The target is a peptide chain release factor domain-containing protein from a viral metagenome, and the sequence used may be one domain of it. Release factors help end protein synthesis at stop codons. Nothing here has been measured: every structure and every outcome is a computed prediction.

The target chain reads: MPTEIKVHLYAGAGGAEAHSWCEMLLEMYLRWAKRHNLGTINFEYNRGEEGFKSVQFTIVGDNVKSLEGEVGVHRLVRRSQIDPQGRRCSSFVSVAVDGKTSDAPVRSYILDPYQLVKDYKTGAETDQVSVVLNGDIDRFIQKTKGETNAN

The starting binder, a 70-residue minibinder, reads: QKSSKNKKIPVMMPNGEKKEMTKKELKAYAKKEGLLDPKIFKEYAKKFRDSGSIEDYVLFVQSFAALFDQ

Computed backbone of the complex, before any changes:
Amino acid sequence: MPTEIKVHLYAGAGGAEAHSWCEMLLEMYLRWAKRHNLGTINFEYNRGEEGFKSVQFTIVGDNVKSLEGEVGVHRLVRRSQIDPQGRRCSSFVSVAVDGKTSDAPVRSYILDPYQLVKDYKTGAETDQVSVVLNGDIDRFIQKTKGETNAN
Amino acid sequence: QKSSKNKKIPVMMPNGEKKEMTKKELKAYAKKEGLLDPKIFKEYAKKFRDSGSIEDYVLFVQSFAALFDQ
């Protein structure tokens, strides 16, 4: 039987900014799934005007359990697209996997005033924010139990 | 058995047409149409999202994902 996980993305407070961030994260995981030749099925969503208030879907295939480390809060920092003054704001999306939730921070994605992705579980950082958002997250994902000192 | 470079995969084109293309053909098309530019890609993805078919949106997002493997 194929291995599968159910992923839920929940936009935090902040309206359209958080909904847009939720869409960006959805696209990141869809691209990750595609690069790994995984199926994505059973989409349910609550659409916002600028993205998604929430999205759930199932990823199917080998090694999908590696996404369990994504559980928690993902923060985007950028200039607001809604605020006429373009002030910097933080947007938050909670990631849940197979019903497991957490309030712990997982990763920050900073676009302004500098570009940085910082992963709090691994300590890994990169200035290639667009590469990460395009689905290249394998450096942050632990593959199996005992892979913590990966080569 | 064929190499993975010659295998045709299903693709959602920006105009809504579904086609099968090799990765080489897809890369050439994406370069020609500017789909490697994230802003241009987002504009097309938004059209699919707003047109109401989540499945078409998902297929479009995933059709070009392999091209961002640097």

The starting design sits with its second and third helices against a helix of the target and the strands beside it. From helix 2, Lys42 forms a salt bridge with the target's Glu27, while Arg49 pairs with the target's Glu23 and rests on its Phe52. Helix 3 supplies most of the remaining surface. Ile54 lies on the target's Phe43, Tyr45 and Phe52. Tyr57 covers Leu26 and Glu27 and hydrogen-bonds to Glu27. Val58 meets Leu30 and Phe43, and Val61 meets Glu27 and Leu30. Near the end of the helix, the side chain of Gln62 hydrogen-bonds to the backbone of the target's Leu30, Ala65 contacts Arg31 and Lys34, and Phe68 contacts Asn134. In the loop that follows, Asp69 forms a salt bridge with the target's Arg35.

**Round 1: K42Q + A45S + V61L**

Two substitutions fall in helix 2 and one in helix 3. Lys42 holds the salt bridge with the target's Glu27, Ala45 only grazes that same residue, and Val61 covers Glu27 and Leu30. Judged against the starting design, the K42Q + A45S + V61L variant's predicted hold on the target is looser, and the starting design remains the best so far. The variant's modelled placement is too uncertain for its new contacts to be read. Losing the positive charge at 42, opposite a glutamate, may contribute, but the three changes cannot be separated.

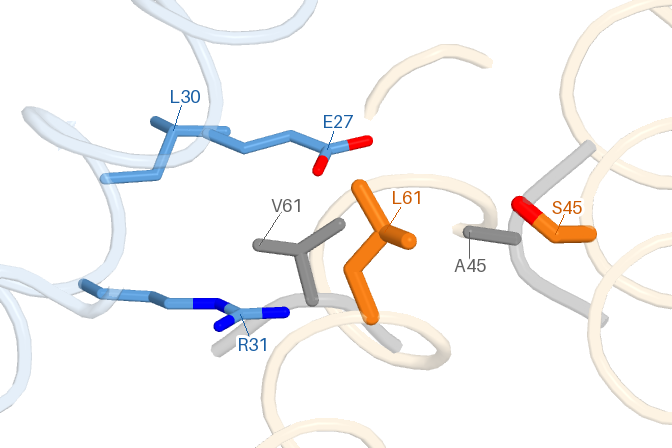
Close-up of V61L and A45S near the target's Glu27, Leu30 and Arg31, with the old side chains in gray, the new ones in orange and the target's residues in blue. Throughout, dashed lines are the polar contacts of just the one model drawn; a bond that most other predictions lack is treated as absent in the text.

**Round 2: R49N**

Arg49, in helix 2, makes a salt bridge with the target's Glu23 and lies against its Phe52. Here it alone is replaced, by a shorter, uncharged side chain. R49N is expected to weaken binding, so the starting design is kept. No reliable contacts can be assigned to Asn49. The likely reason is the loss of the positive charge that faces Glu23.

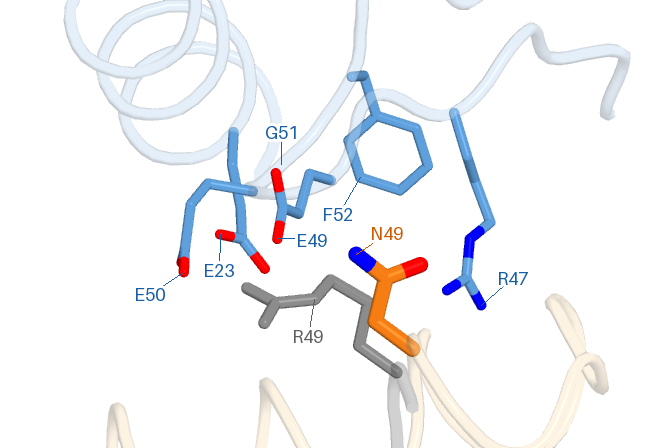
Close-up of R49N beside the target's Glu23, Arg47, Glu49, Glu50, Gly51 and Phe52.

**Round 3: K46I + R49L + G52L + F68Q**

Lys46, in helix 2, lightly touches the target's Glu50, and Arg49 has the contacts with Glu23 and Phe52 already described. Gly52, in the loop between helices 2 and 3, brushes the target's Tyr45 and Arg47. Phe68, late in helix 3, rests on Asn134. Computationally, the binder carrying K46I + R49L + G52L + F68Q binds unfavorably compared with the starting design, which stays in place. The interface of the variant is not clearly resolved. Two positive charges disappear from a side of the binder that faces target glutamates, which may matter, though four changes share the result.

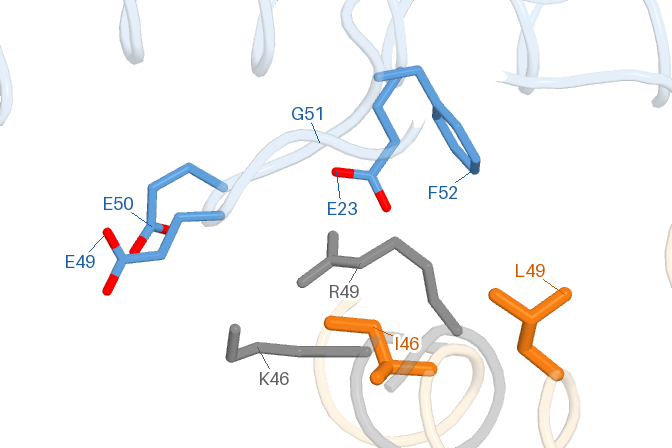
Close-up of R49L and K46I, laid onto the earlier design's pose, with the target's Glu23, Glu49, Glu50, Gly51 and Phe52.

**Round 4: F41L + A45F + R49Q + Q62S**

Phe41 and Ala45, both in helix 2, make only slight contact, with the target's Arg31 and Glu27 respectively. Arg49 again gives up its salt bridge with Glu23. In helix 3, Gln62 packs against the target's Leu30 and Lys34 and hydrogen-bonds to the Leu30 backbone. It is through F41L + A45F + R49Q + Q62S that the binder is modified, and its predicted affinity for the target falls. The starting design is still the best so far. What the new side chains touch cannot be stated with confidence. Glutamine is polar but uncharged, so it cannot replace arginine's salt bridge, which is one possible contributor among four.

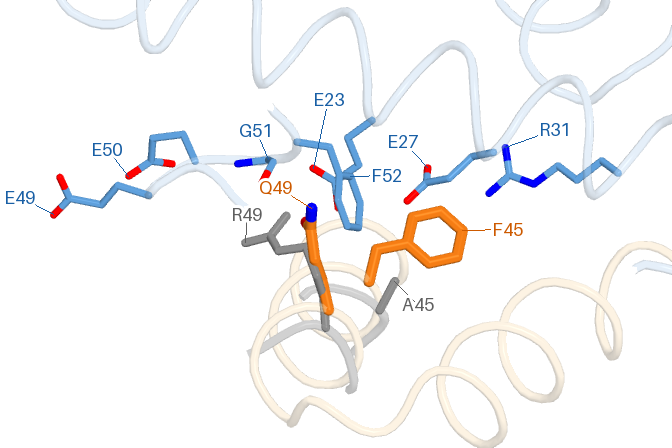
Close-up of R49Q and A45F, laid onto the earlier design's pose, with the target's Glu23, Glu27, Arg31, Glu49, Glu50, Gly51 and Phe52.

**Round 5: F41E + R49Y + D69F**

Phe41 lightly touches the target's Arg31, Arg49 is paired with Glu23, and Asp69, in the loop after helix 3, is paired with Arg35. Judged against the starting design, the F41E + R49Y + D69F variant's predicted hold is looser, and it is not carried forward. Its contacts remain unresolved. Tyrosine and phenylalanine carry no charge, so the salt bridges made by Arg49 and Asp69 would both be lost, a plausible but unisolated cause.

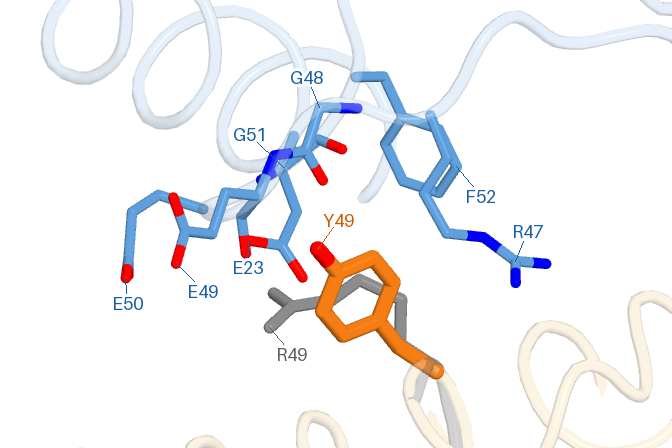
Close-up of R49Y, laid onto the earlier design's pose, with the target's Glu23, Arg47, Gly48, Glu49, Glu50, Gly51 and Phe52.

**Round 6: K42R + R49K + D69E**

All three substitutions keep the sign of the charge. Lys42 pairs with the target's Glu27, Arg49 with Glu23, and Asp69 with Arg35. K42R + R49K + D69E is expected to weaken binding, and the starting design is retained. The new pairings cannot be read from the model. Since charge is preserved at each site, side-chain size or shape may be what counts, but which of the three positions is responsible stays open.

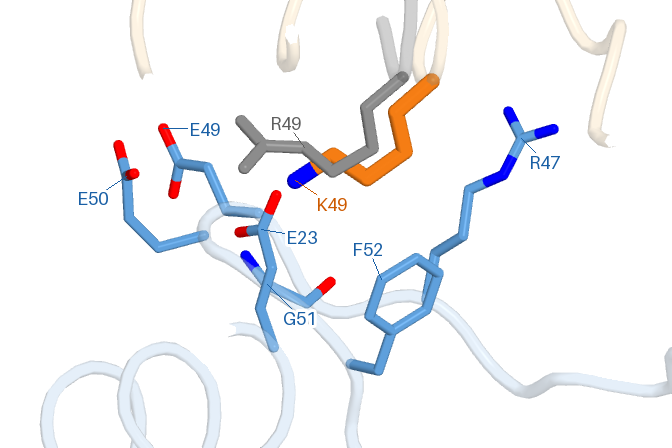
Close-up of R49K with the target's Glu23, Arg47, Glu49, Glu50, Gly51 and Phe52.

**Round 7: V61A**

Val61 sits in helix 3 and packs against the target's Glu27 and Leu30. This single substitution trims it to a smaller side chain. Computationally, the binder carrying V61A binds unfavorably compared with the starting design, which remains the reference. The contacts of Ala61 are not dependable, but a smaller nonpolar group probably covers less of Leu30.

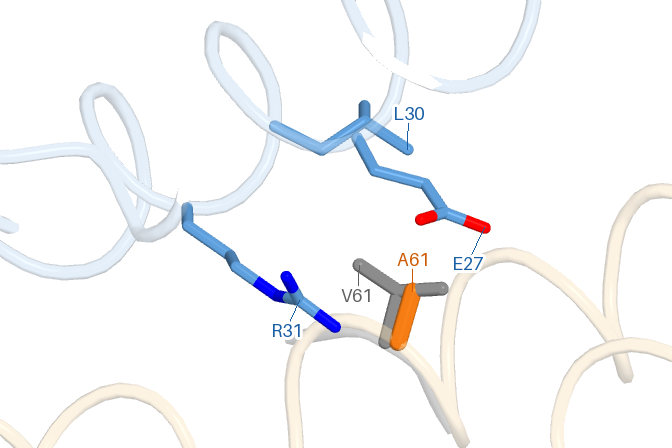
Close-up of V61A against the target's Glu27, Leu30 and Arg31.

**Round 8: K42G + V61T + D69S**

Lys42 and Asp69 each hold a salt bridge, with the target's Glu27 and Arg35 respectively, and Val61 packs on Glu27 and Leu30. It is through K42G + V61T + D69S that the binder is modified, and its predicted affinity falls. The starting design is kept once more. No trustworthy new contacts emerge. Two charged partners are removed and a nonpolar side chain becomes more polar; any of these could contribute.

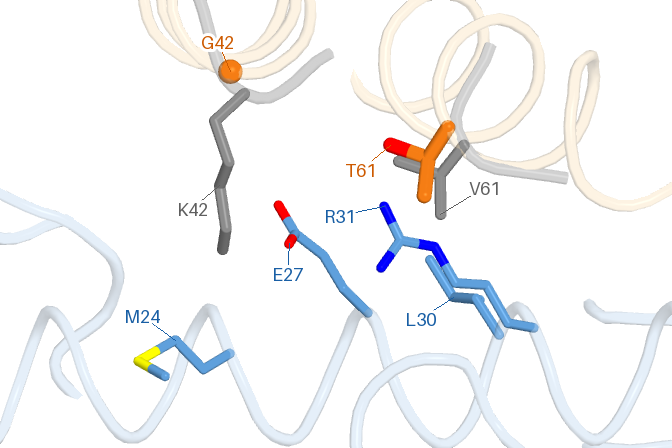
Close-up of V61T and K42G with the target's Met24, Glu27, Leu30 and Arg31.

**Round 9: A45R**

Ala45, in helix 2, just reaches the target's Glu27. The only substitution replaces it with a long, positively charged side chain. Judged against the starting design, the A45R variant's predicted hold on the target is firmer, and it becomes the best design so far. Arg45 now forms salt bridges with both Glu23 and Glu27 and packs on Glu23, which Tyr57 also comes to touch. Opposite charges meeting at this spot are the likely reason.

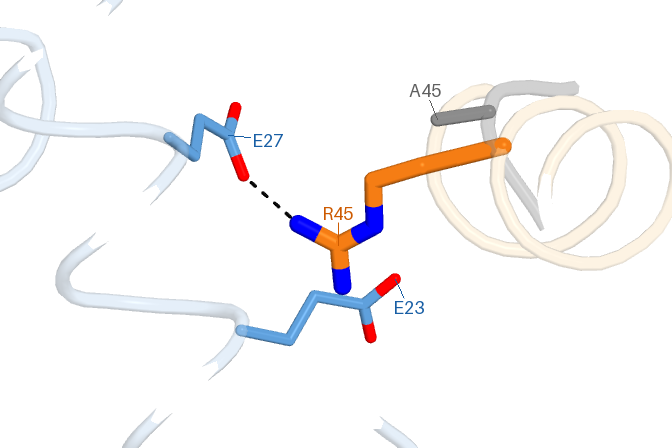
Close-up of A45R with the target's Glu23 and Glu27.

**Round 10: K32E + D50E + A65G**

These changes are added to the A45R design. Lys32, in helix 1, has no steady contact with the target. Asp50, in helix 2, grazes the target's Arg47, and Ala65, in helix 3, packs on Arg31. K32E + D50E + A65G is expected to improve binding, and all three are carried forward. The contacts do not explain the gain: Glu32 still touches nothing steadily, Glu50 still only grazes Arg47, and Gly65 lightly meets Arg31 and Asn134. Val61 loses its packing on Leu30 and Asp69 its packing on Arg35. The credit cannot be divided.

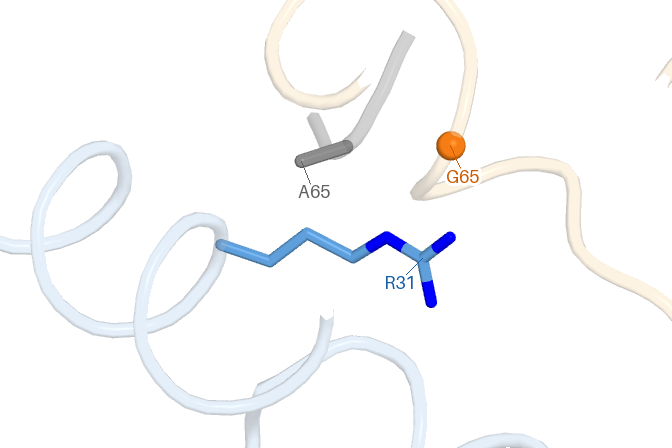
Close-up of A65G beside the target's Arg31, with the old binder laid onto the new pose.

**Round 11: F41Y**

Phe41, in helix 2, makes slight contact with the target's Glu27 and Arg31. The substitution keeps the aromatic ring and adds a hydroxyl. Computationally, the binder carrying F41Y binds favorably compared with the best design so far, and it takes that place. Tyr41 hydrogen-bonds to both Glu27 and Arg31. The added polar group, set between two charged residues, probably accounts for the gain.

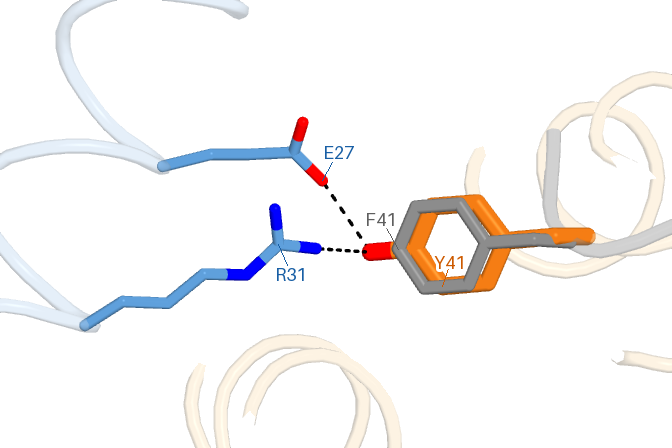
Close-up of F41Y with the target's Glu27 and Arg31.

**Round 12: Y44R**

Tyr44 is in helix 2 but has no steady contact with the target. It is the only residue changed. It is through Y44R that the binder is modified, and its predicted affinity falls by a large margin. The F41Y design stays the best so far. The position of Arg44 is uncertain, and the contacts offer no explanation, since Tyr44 touches nothing on the target to begin with.

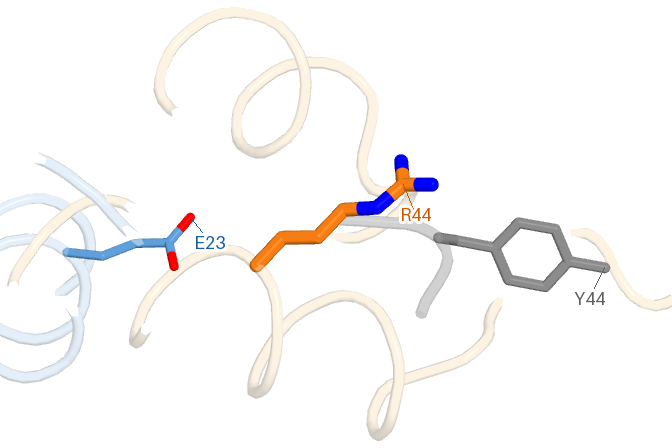
Close-up of Y44R, laid onto the earlier design's pose, with the target's Glu23.

**Round 13: P38E**

Pro38, in helix 2, also lacks a steady target contact. Judged against the best design so far, the P38E variant's predicted hold on the target is much looser, and the proline is kept. Glu38 makes no steady contact either, while Tyr41 gains packing on the target's Glu27. The contacts therefore leave the large drop unexplained.

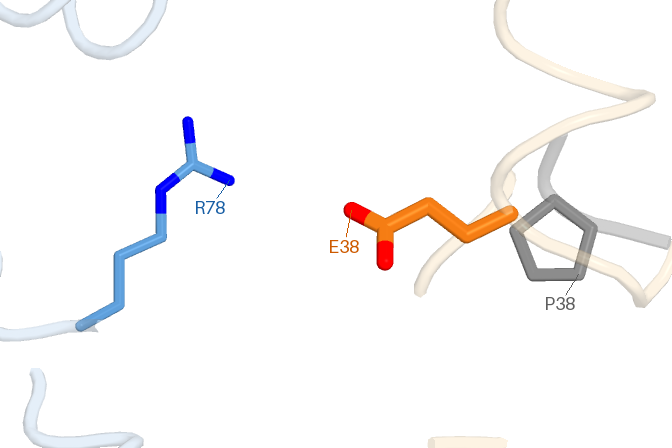
Close-up of P38E with the target's Arg78.

**Round 14: M12I + P14E + E43S + F68K**

Met12 (strand 1), Pro14 (a loop) and Glu43 (helix 2) have no steady contact with the target. Phe68, in helix 3, packs on the target's Asn134. M12I + P14E + E43S + F68K is expected to improve binding, and the variant becomes the best design so far. The first three positions still touch nothing steadily. Lys68 keeps its packing on Asn134 but lies near the like-charged Arg31. The backbone of Gly65 gains a hydrogen bond to Asn134, which may help, though no single substitution can be credited.

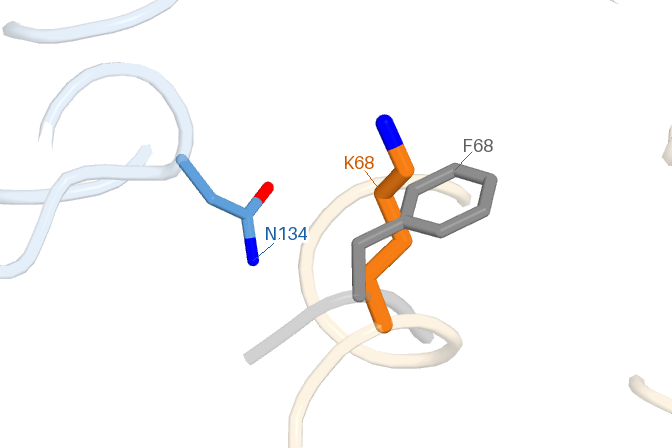
Close-up of F68K with the target's Asn134.

**Round 15: E50Q + I54M + Y57F**

Glu50, in helix 2, grazes the target's Arg47. In helix 3, Ile54 packs on Phe43 and Tyr45, while Tyr57 packs on Glu23, Leu26 and Phe52 and hydrogen-bonds to Glu23. Computationally, the binder carrying E50Q + I54M + Y57F binds far less favorably than the best design so far, which is left unchanged. The new contacts are unclear. Phenylalanine lacks the hydroxyl that tyrosine uses for hydrogen bonding, a likely but unisolated part of the loss.

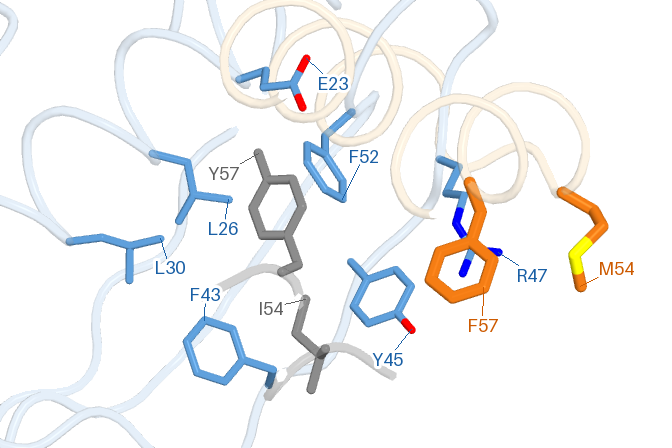
Close-up of Y57F and I54M, laid onto the earlier design's pose, with the target's Glu23, Leu26, Leu30, Phe43, Tyr45, Arg47 and Phe52.

**Round 16: F64Y**

Phe64, in helix 3, lightly touches the target's Arg31. The single substitution adds a hydroxyl to its ring. It is through F64Y that the binder is modified, and its predicted affinity falls sharply, so Phe64 stays. The modelled contacts of Tyr64 are unreliable, and such a slight original contact does not explain so large a change.

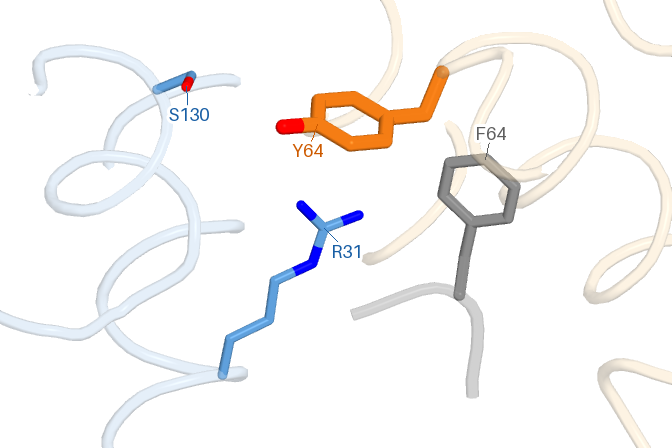
Close-up of F64Y, laid onto the earlier design's pose, with the target's Arg31 and Ser130.

**The final design**

The overall best is the design from round 14, predicted to bind far better than the starting one, with a confidently modelled interface. Its sequence reads: QKSSKNKKIPVIMENGEKKEMTKKELKAYAKEEGLLDPKIYKSYRKKFRESGSIEDYVLFVQSFGALKDQ

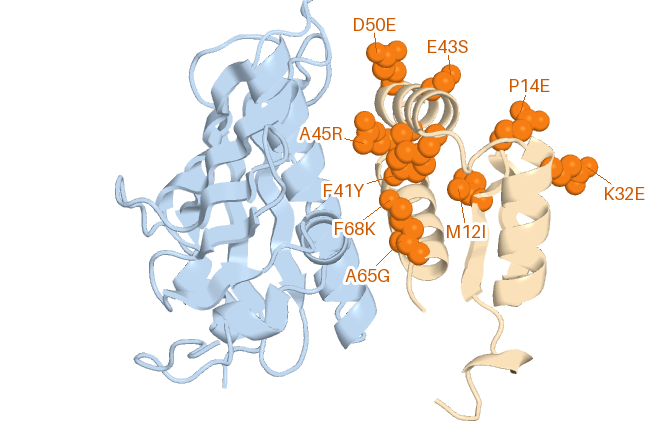
The whole final complex, with the target in pale blue, the binder in pale orange and the side chains that differ from the start shown as orange spheres.

**What this target wants from a binder**

The predictions favor positive charge facing the target's Glu23 and Glu27. Arginine at 45 is the clearest case, because it improves the design alone. Arginine at 49 also looks valuable: asparagine alone weakens binding, and every group replacing it, even one with lysine, does worse. In the final design, Arg49 also contacts the target's Arg47, Gly51 and Phe52. At 41, tyrosine is favored over phenylalanine, with hydrogen bonds to Glu27 and Arg31.

Helix 3 needs a nonpolar face. Valine at 61 is favored over alanine, while leucine and threonine appear only in weaker combinations. Ile54, Val58 and Tyr57 cover the target's nonpolar and aromatic residues, and Tyr57 adds a hydrogen bond to Glu23. Changing 54 and 57 together with 50 is costly, but the share of each is unknown.

Gln62 and Asp69 are best kept for their polar contacts with Leu30's backbone and Arg35, though each was changed only within groups. The same doubt covers Lys42, which ends near the like-charged Arg78, and the favorable arrivals of Gly65 and Lys68.

The predictions advise against losing charge at 49, trimming 61, or altering Pro38, Tyr44 or Phe64 as tried here. Those last three touch the target little or not at all, yet each single substitution is predicted to be very costly: a residue's contacts alone do not show whether it can be changed safely.